The binder covers a mixed surface on a DUF3558 domain-containing protein from Streptosporangium sandarakinum: a helical patch with aromatic and methionine side chains, several strands, and loops bearing leucine, arginine and tryptophan. All structures and binding outcomes here come from computation, not measurement.

Target sequence: MIPRCTIYRPRQALIGTLLAGFFLSACSAGGTTDVASSRTLANPDAVVDAMNEAGIKCVNLQLLRLDEPKPTITAGSCTLFTESGEWAGSVKIMTSTKSSDELYAAEAAFYHQPDITAMTTFPIWIAQGDGWTVSCGTGQDQAERIAVALGGKAVSIAG

Starting 64-residue minibinder: QLRSLDAVIRAAKRLGYDKVIRYDDGRVTLRKDDDDDDDVYVIQLELDKDGKVKLLLFLRFAAR

Co-folded model of the target and the binder:
């Protein structure tokens, strides 16, 4: 007998409530194709929104405090679900106002700490795009799926 | 070469993560209760179908 995870905090704030905004409409103009493909993924919420729009359901985003904070990096985690409601794992999302290279380096540094390396199976797979990463653990297929969906590429961290 | 859950739990206990929480959906969370630090320290473990650990998410939440 065990309940599911107790509602420990609310998925509340994470829901974000973006109800009205998506009727922005606009404008214009003939050359609209660039608008569709140039959306900037500037923070983990935007990455989650893009994943959900592409059919990759990730919910309950929780922002993370980094042990070595950088003012350019924001990190969060969310939980993947299939359409049938099954858990499909969790991912770590990071965004940077500077570069996705610093995100890769931060994730590699995390996994290369001796105590973490000893507990980790490599390679670790990451979907990486301009200014964002989504770390998927040993899930190469999932990193590739997210990368295709969001316009990035799958890369890996070796042990 | 995935690490067994028991091995990960033992390693995490050396880092102060004494509390193990298992959920119905198979997730396992390790938590450090810290008397001096108000932050909440959690390691969220993702397991494969054989119960081995395939990912750790190190979660640190500010309490204040």
């Amino acid at each position: 007998m065990i309940p599911r995870c107790t509602i420990y905090r609310p998925r509340q704030a994470l829901i974000g409530t973006l109800l009205a905004g998506f009727f922005l409409s606009a404008c214009s103009a003939g050359g609209t194709t660039d608008v569709a493909s140039s959306r900037t993924l500037a923070n983990p919420d935007a990455v989650v929104d893009a994943m959900n729009e592409a059919g990759i359901k990730c919910v309950n985003l929780q922002l993370l405090r980094l042990d070595e904070p950088k003012p350019t990096i924001t990190a969060g985690s969310c939980t993947l679900f299939t359409e049938s409601g099954e858990w499909a794992g969790s991912v770590k999302i990071m965004t940077s106002t500077k570069s996705s290279d610093e995100l890769y380096a931060a994730e590699a540094a995390f996994y290369h700490q001796p105590d973490i390396t000893a507990m980790t199976t490599f390679p670790i797979w990451i979907a990486q795009g301009d200014g964002w990463t989504v770390s998927c653990g040993t899930g190469q297929d999932q990193a590739e799926r997210i990368a295709v969906a969001l316009g990035g590429k799958a890369v890996s961290i070796a042990g | 070469q995935l690490r067994s859950l028991d091995a990960v739990i033992r390693a995490a206990k050396r880092l102060g993560y004494d509390k193990v929480i298992r959920y119905d959906d198979g997730r396992v969370t390790l938590r450090k209760d810290d008397d001096d630090d108000d932050d909440v320290y959690v390691i969220q473990l993702e397991l494969d179908k054989d119960g081995k650990v395939k990912l750790l998410l190190f979660l640190r939440f500010a309490a204040r």

## Round 1: positions 25 and 62

With asparagine in place of Asp25 and proline in place of Ala62, predicted binding is stronger. Ala62 only grazed target Arg65, whereas proline rests against Leu64 and Arg65 and may stiffen the binder's tail. Asn25 just reaches target Trp87. Either could be responsible, and both enter the current lead.

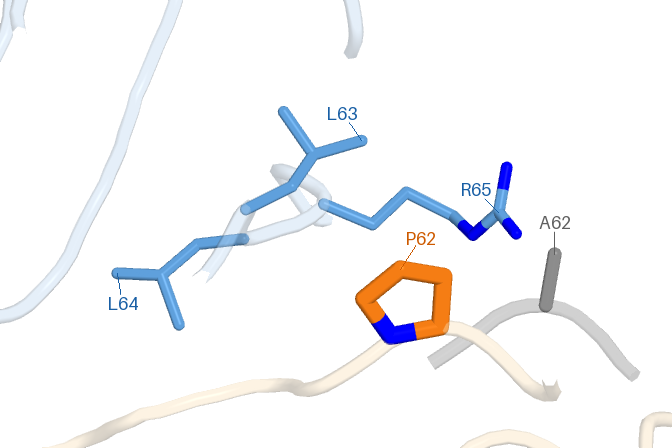
Proline in place of Ala62 near target Leu63, Leu64 and Arg65, with the old side chain gray, the new one orange and target residues blue. Throughout, dashed lines are the polar contacts of just the one model drawn; only those that persist from model to model count as bonds in the text.

## Round 2: positions 27, 39 and 46

Tyrosine in place of Arg27, asparagine in place of Asp39 and aspartate in place of Glu46 make a poorer predicted binder. Tyr27 still touches target Trp87, but the shorter Asp46 does not, and uncharged Asn39 gives up the salt bridge to target Arg65. Either loss could matter.

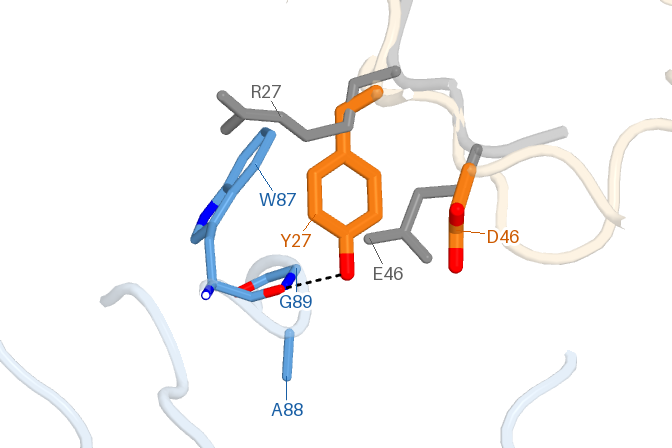
Tyrosine in place of Arg27 and aspartate in place of Glu46, with target Trp87, Ala88 and Gly89.

## Round 3: positions 41, 57 and 63

Given tryptophan in place of Tyr41, proline in place of Leu57 and phenylalanine in place of Ala63, computed binding drops sharply. The complex cannot be modelled reliably, so explanations are tentative. Leu57 lay against target Ser90, Val91 and Lys92, and proline, lacking a backbone NH, may disrupt that binder strand.

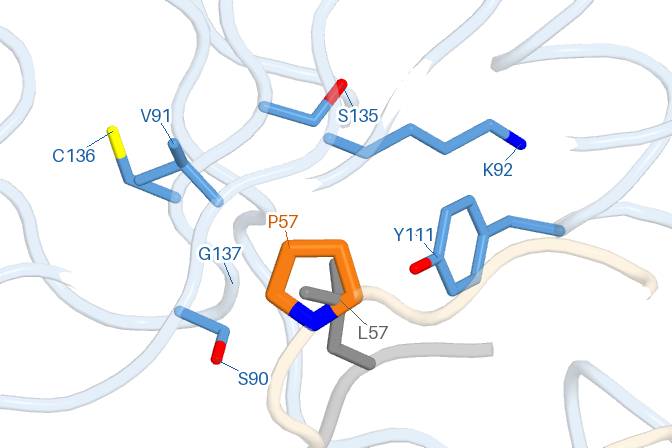
Proline in place of Leu57, overlaid on the earlier pose near target Ser90, Val91 and Lys92.

## Round 4: positions 27 and 56

Serine in place of Arg27 with isoleucine in place of Leu56 is predicted to be neutral. They keep the contacts with target Trp87 and Met119, respectively, and Ile56 adds a backbone hydrogen bond to target Tyr111 without evident benefit. The current lead stands.

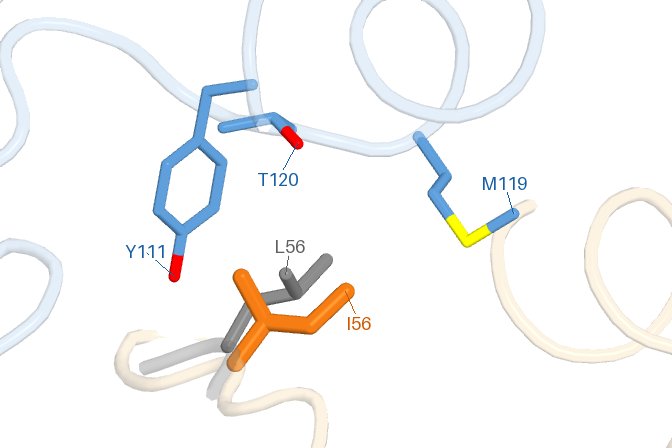
Isoleucine in place of Leu56, with target Tyr111, Met119 and Thr120.

## Round 5: position 46

Arginine in place of Glu46 gives a better predicted binder. Like glutamate, it lies against target Trp87, but it also hydrogen bonds to the backbone of target Ala88. Arginine can donate to a carbonyl where glutamate cannot, which probably explains the gain. It joins the current lead.

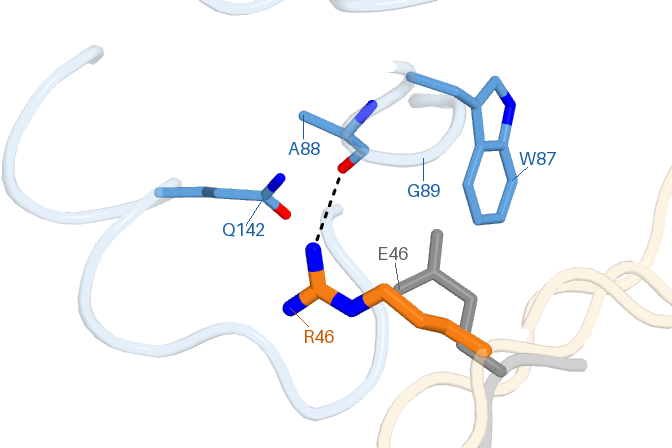
Arginine in place of Glu46, with target Trp87, Ala88 and Gly89.

## Round 6: positions 8 and 62

With phenylalanine in place of Val8 and arginine in place of Pro62, predicted binding is much weaker. Arg62 loses proline's contacts with target Leu63 and Leu64 and brings positive charge near target Arg65. Phe8 presses more closely on target Met119, while binder Arg3 loses its hydrogen bonds nearby. Repulsion and crowding are both plausible causes.

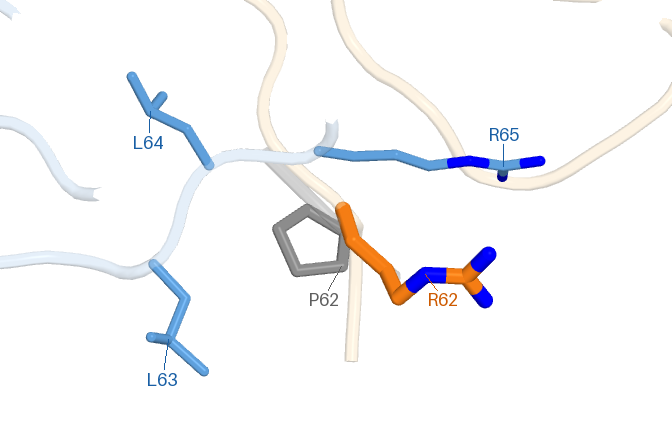
Arginine in place of Pro62, with target Leu63, Leu64 and Arg65.

## Round 7: positions 12 and 61

Valine in place of Ala12 plus isoleucine in place of Phe61 is predicted to be strongly deleterious. No dependable binding arrangement emerges, leaving the cause uncertain. Phe61's ring covered target Gln62 and Leu64, which isoleucine may do less well, and valine adds bulk where Ala12 skimmed target Met119.

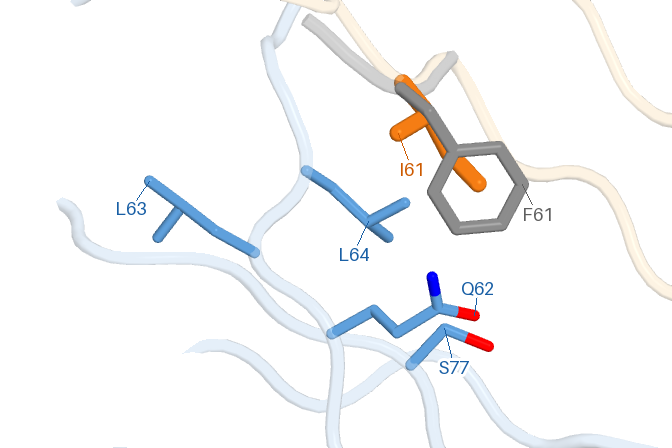
Isoleucine in place of Phe61, overlaid on the earlier pose near target Gln62 and Leu64.

## Round 8: position 58

Computed binding goes down with leucine in place of Phe58. The ring nestled among target Phe110, Tyr111, Ile116 and Met119, while leucine reaches only Phe110. Hydrophobicity alone seems insufficient, and this pocket probably needs the ring's size and shape.

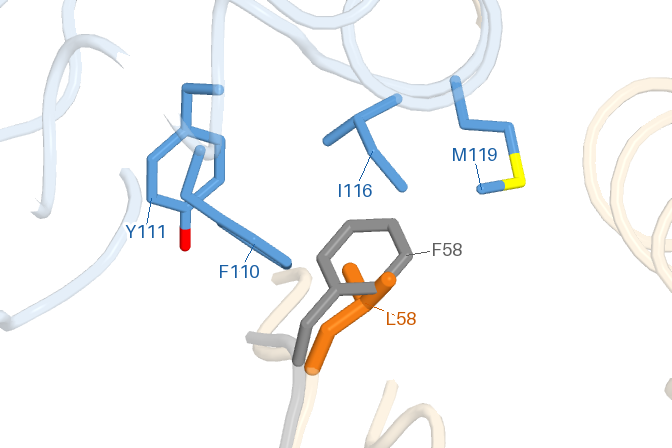
Leucine in place of Phe58, with target Phe110, Tyr111, Ile116 and Met119.

## Round 9: positions 11 and 57

Glutamate in place of Ala11 and arginine in place of Leu57 yield a far poorer predicted binder. Arg57 gains hydrogen bonds to target Gln142 and the backbones of Ser90 and Cys136, and Glu11 still meets target Met119. The contacts do not explain the drop, though burying charges where nonpolar groups sat could outweigh the new bonds.

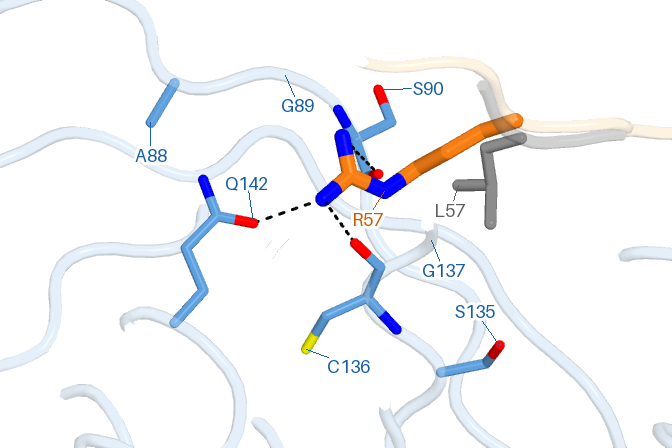
Arginine in place of Leu57, with target Ser90, Cys136 and Gln142.

## Round 10: positions 3, 27 and 56

With proline in place of Arg3, glutamine in place of Arg27 and isoleucine in place of Leu56, predicted binding is weaker. Arg3 hydrogen bonded to the target backbone from Ala118 to Thr120, a stretch proline hardly reaches. Gln27 stays on target Trp87, and Ile56 shifts from target Met119 to Thr120. Proline is the likeliest cause, though it is not tested alone.

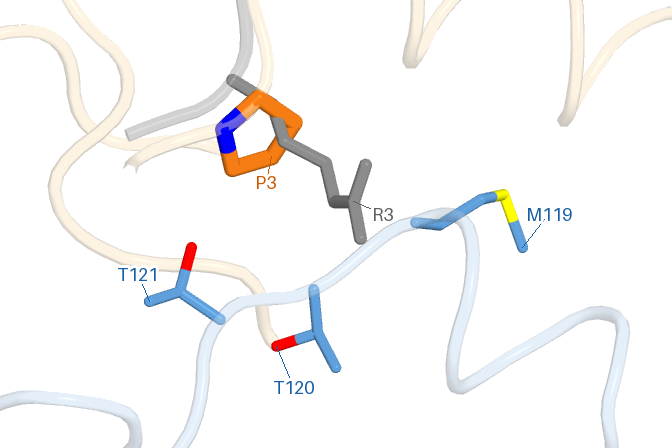
Proline in place of Arg3 near target Met119, Thr120 and Thr121, with the old binder overlaid on the new pose.

## Round 11: positions 55 and 62

Phenylalanine in place of Leu55 together with leucine in place of Pro62 is predicted to be deleterious. Phe55 adds contact with target Ser90 but loses the backbone hydrogen bond to target Thr138. Leu62 keeps target Leu63 and Arg65 but misses Leu64. Larger hydrophobic groups may simply fit less well here.

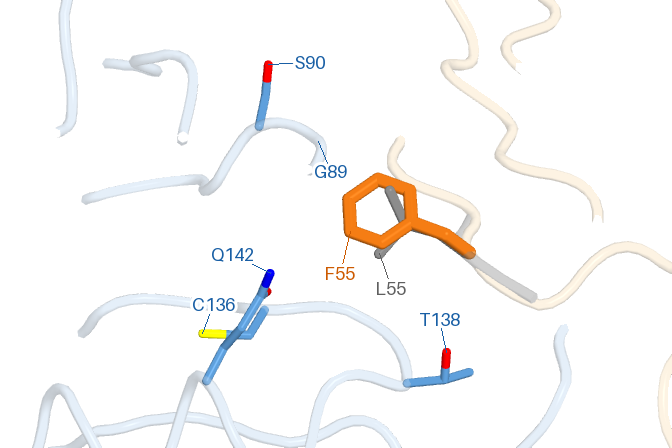
Phenylalanine in place of Leu55 near target Gly89, Ser90 and Thr138, with the old binder overlaid on the new pose.

## Round 12: positions 3, 10 and 46

Methionine in place of Arg3, glutamate in place of Arg10 and lysine in place of Arg46 leave computed binding about the same. Met3 touches target Met119, Lys46 lies along target Trp87 and Ala88, and position 10 remains off the interface. The hydrogen bonds of Arg3 and Arg46 vanish, so they appear replaceable, perhaps by contact from other long side chains. The current lead is retained.

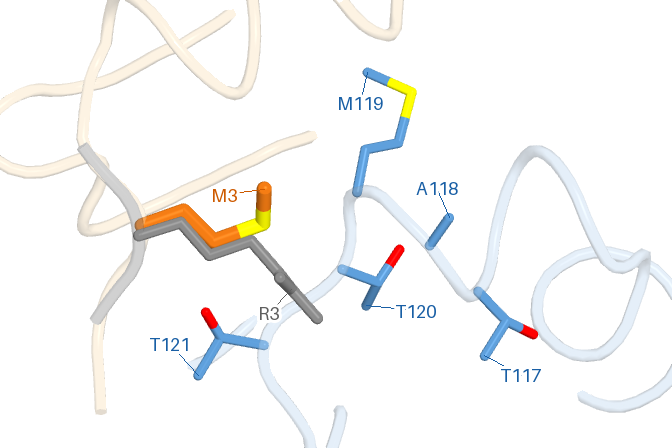
Methionine in place of Arg3, with target Ala118, Met119 and Thr120.

## Round 13: position 64

Histidine in place of Arg64 is predicted to be neutral. Neither side chain at the binder's end makes lasting contact with the target, which fits the result. The mutation is not kept.

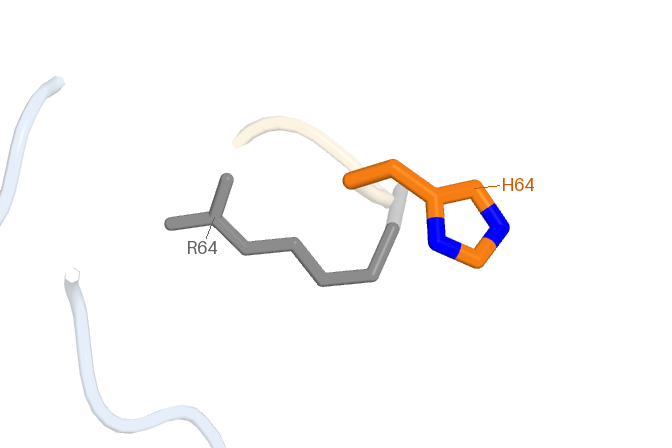
Histidine in place of Arg64, with the old binder overlaid on the new pose and no target residue close enough to draw.

## Round 14: positions 46, 60 and 64

For methionine in place of Arg46, tryptophan in place of Arg60 and valine in place of Arg64, computed binding goes down. Trp60 keeps the backbone hydrogen bond with target Arg65 but forfeits the salt bridge to target Asp67, which may have more than offset the like charge near Arg65. Met46 loses the hydrogen bond to target Ala88, another possible cost, and Val64 makes no steady contact.

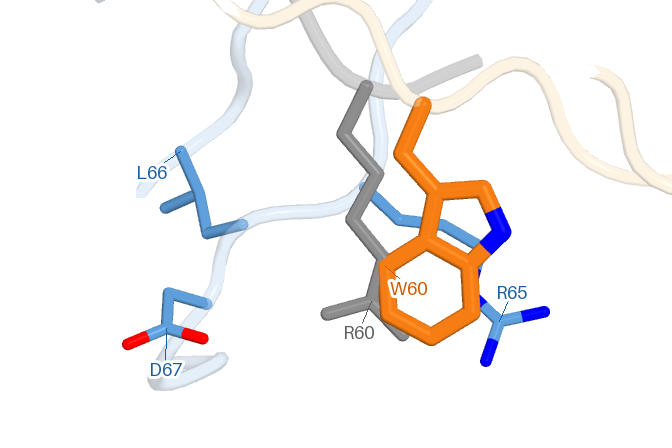
Tryptophan in place of Arg60, with target Arg65, Leu66 and Asp67.

## Round 15: positions 46 and 58

Isoleucine in place of Arg46 and tyrosine in place of Phe58 produce a poorer predicted binder. Ile46 touches target Trp87 but no longer bonds to Ala88. Tyr58 retains only target Phe110 from the pocket, suggesting that its hydroxyl is awkward there, although the two effects cannot be separated.

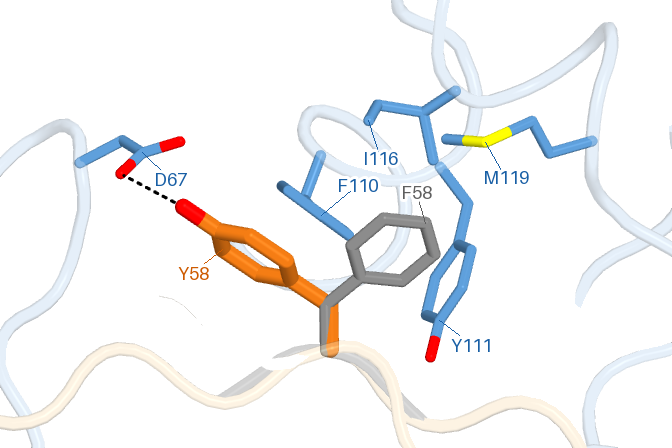
Tyrosine in place of Phe58, with target Phe110, Tyr111, Ile116 and Met119.

## Round 16: positions 27, 56 and 64

With glutamine in place of Arg27, phenylalanine in place of Leu56 and glutamine in place of Arg64, predicted binding is stronger. Leu56 touched target Met119, while Phe56 also spreads over Thr120 and Thr121 and makes a backbone hydrogen bond to target Tyr111. Gln27 stays on target Trp87, and Gln64 remains off the interface. The ring's wider coverage is a likely but unproven cause, and all three enter the current lead.

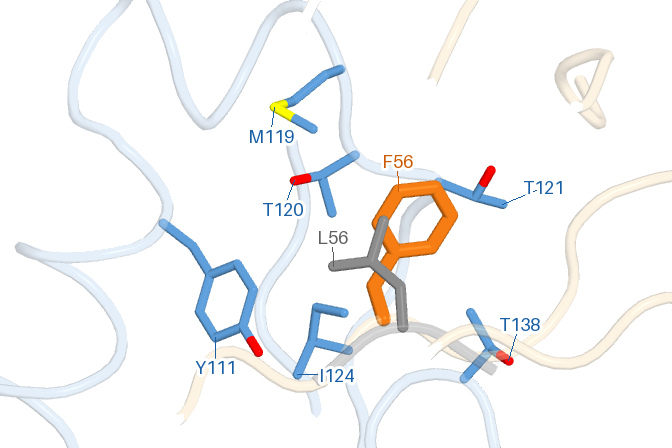
Phenylalanine in place of Leu56, with target Tyr111, Met119, Thr120 and Thr121.

## Round 17: position 58

Proline in place of Phe58 is predicted to be deleterious. It touches target Phe110 and Tyr111 but not Ile116 or Met119. Like leucine, it probably underfills the pocket, and it may also strain the binder strand.

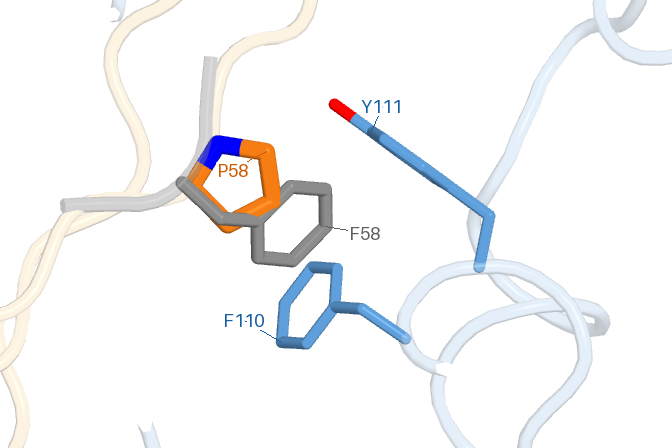
Proline in place of Phe58 near target Phe110 and Tyr111, with the old binder overlaid on the new pose.

## Round 18: positions 32 and 58

Arginine in place of Lys32 with proline in place of Phe58 gives weaker predicted binding. Position 32 stays clear of the target, while Pro58 again misses target Ile116 and Met119. The preceding round suggests proline is enough to explain the loss.

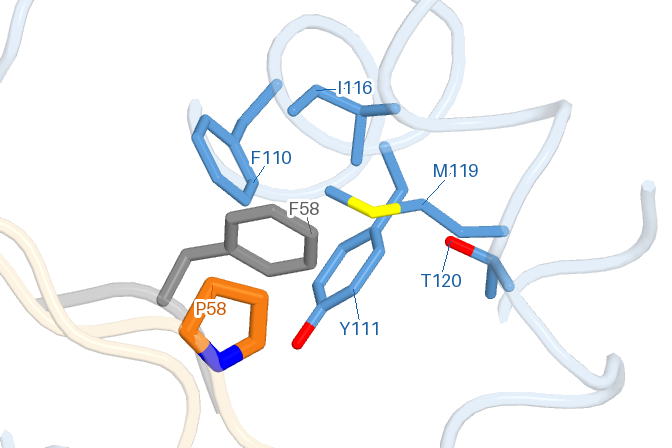
Proline in place of Phe58, with target Phe110, Tyr111, Ile116 and Met119.

## What this target wants

The best design comes from round 16 and carries Asn25, Gln27, Arg46, Phe56, Pro62 and Gln64. It is a far better predicted binder than the start, with a confidently modelled interface.

Final sequence: QLRSLDAVIRAAKRLGYDKVIRYDNGQVTLRKDDDDDDDVYVIQLRLDKDGKVKLFLFLRFPAQ

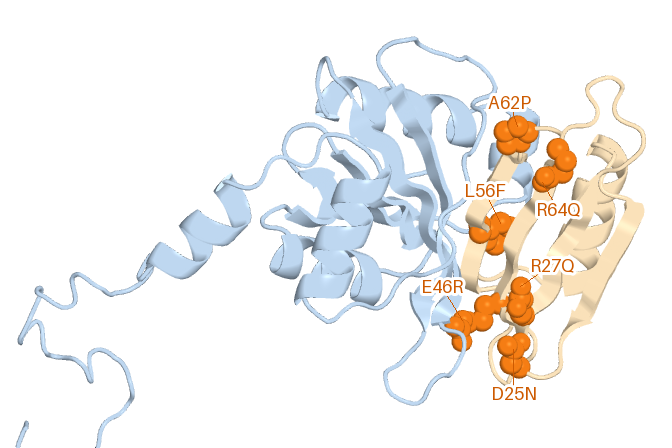
The final complex, with the target pale blue, the binder pale orange and side chains that differ from the start as orange spheres.

Binder residues 54 to 62 carry much of the interface. The clearest single-mutation evidence favors phenylalanine at 58, in the pocket lined by target Phe110, Tyr111, Ile116 and Met119. It also favors arginine over glutamate at 46, beside target Trp87 and Ala88, where lysine may serve too.

Less directly, the predictions favor binder Phe56 over target Met119 to Thr121, leucines at 55 and 57 along the target strands, and Phe61 and Pro62 against the target's Leu64 loop. They also support keeping binder Asp39 and Arg60 opposite target Arg65 and Asp67, and a long side chain at 3. Binder positions 27 and 64 appear tolerant.

The predictions argue against smaller side chains at 58 and, from combined mutations only, against proline at 3 or 57, charge at 11, 57 or 62, and extra bulk at 8 or 12 beside target Met119.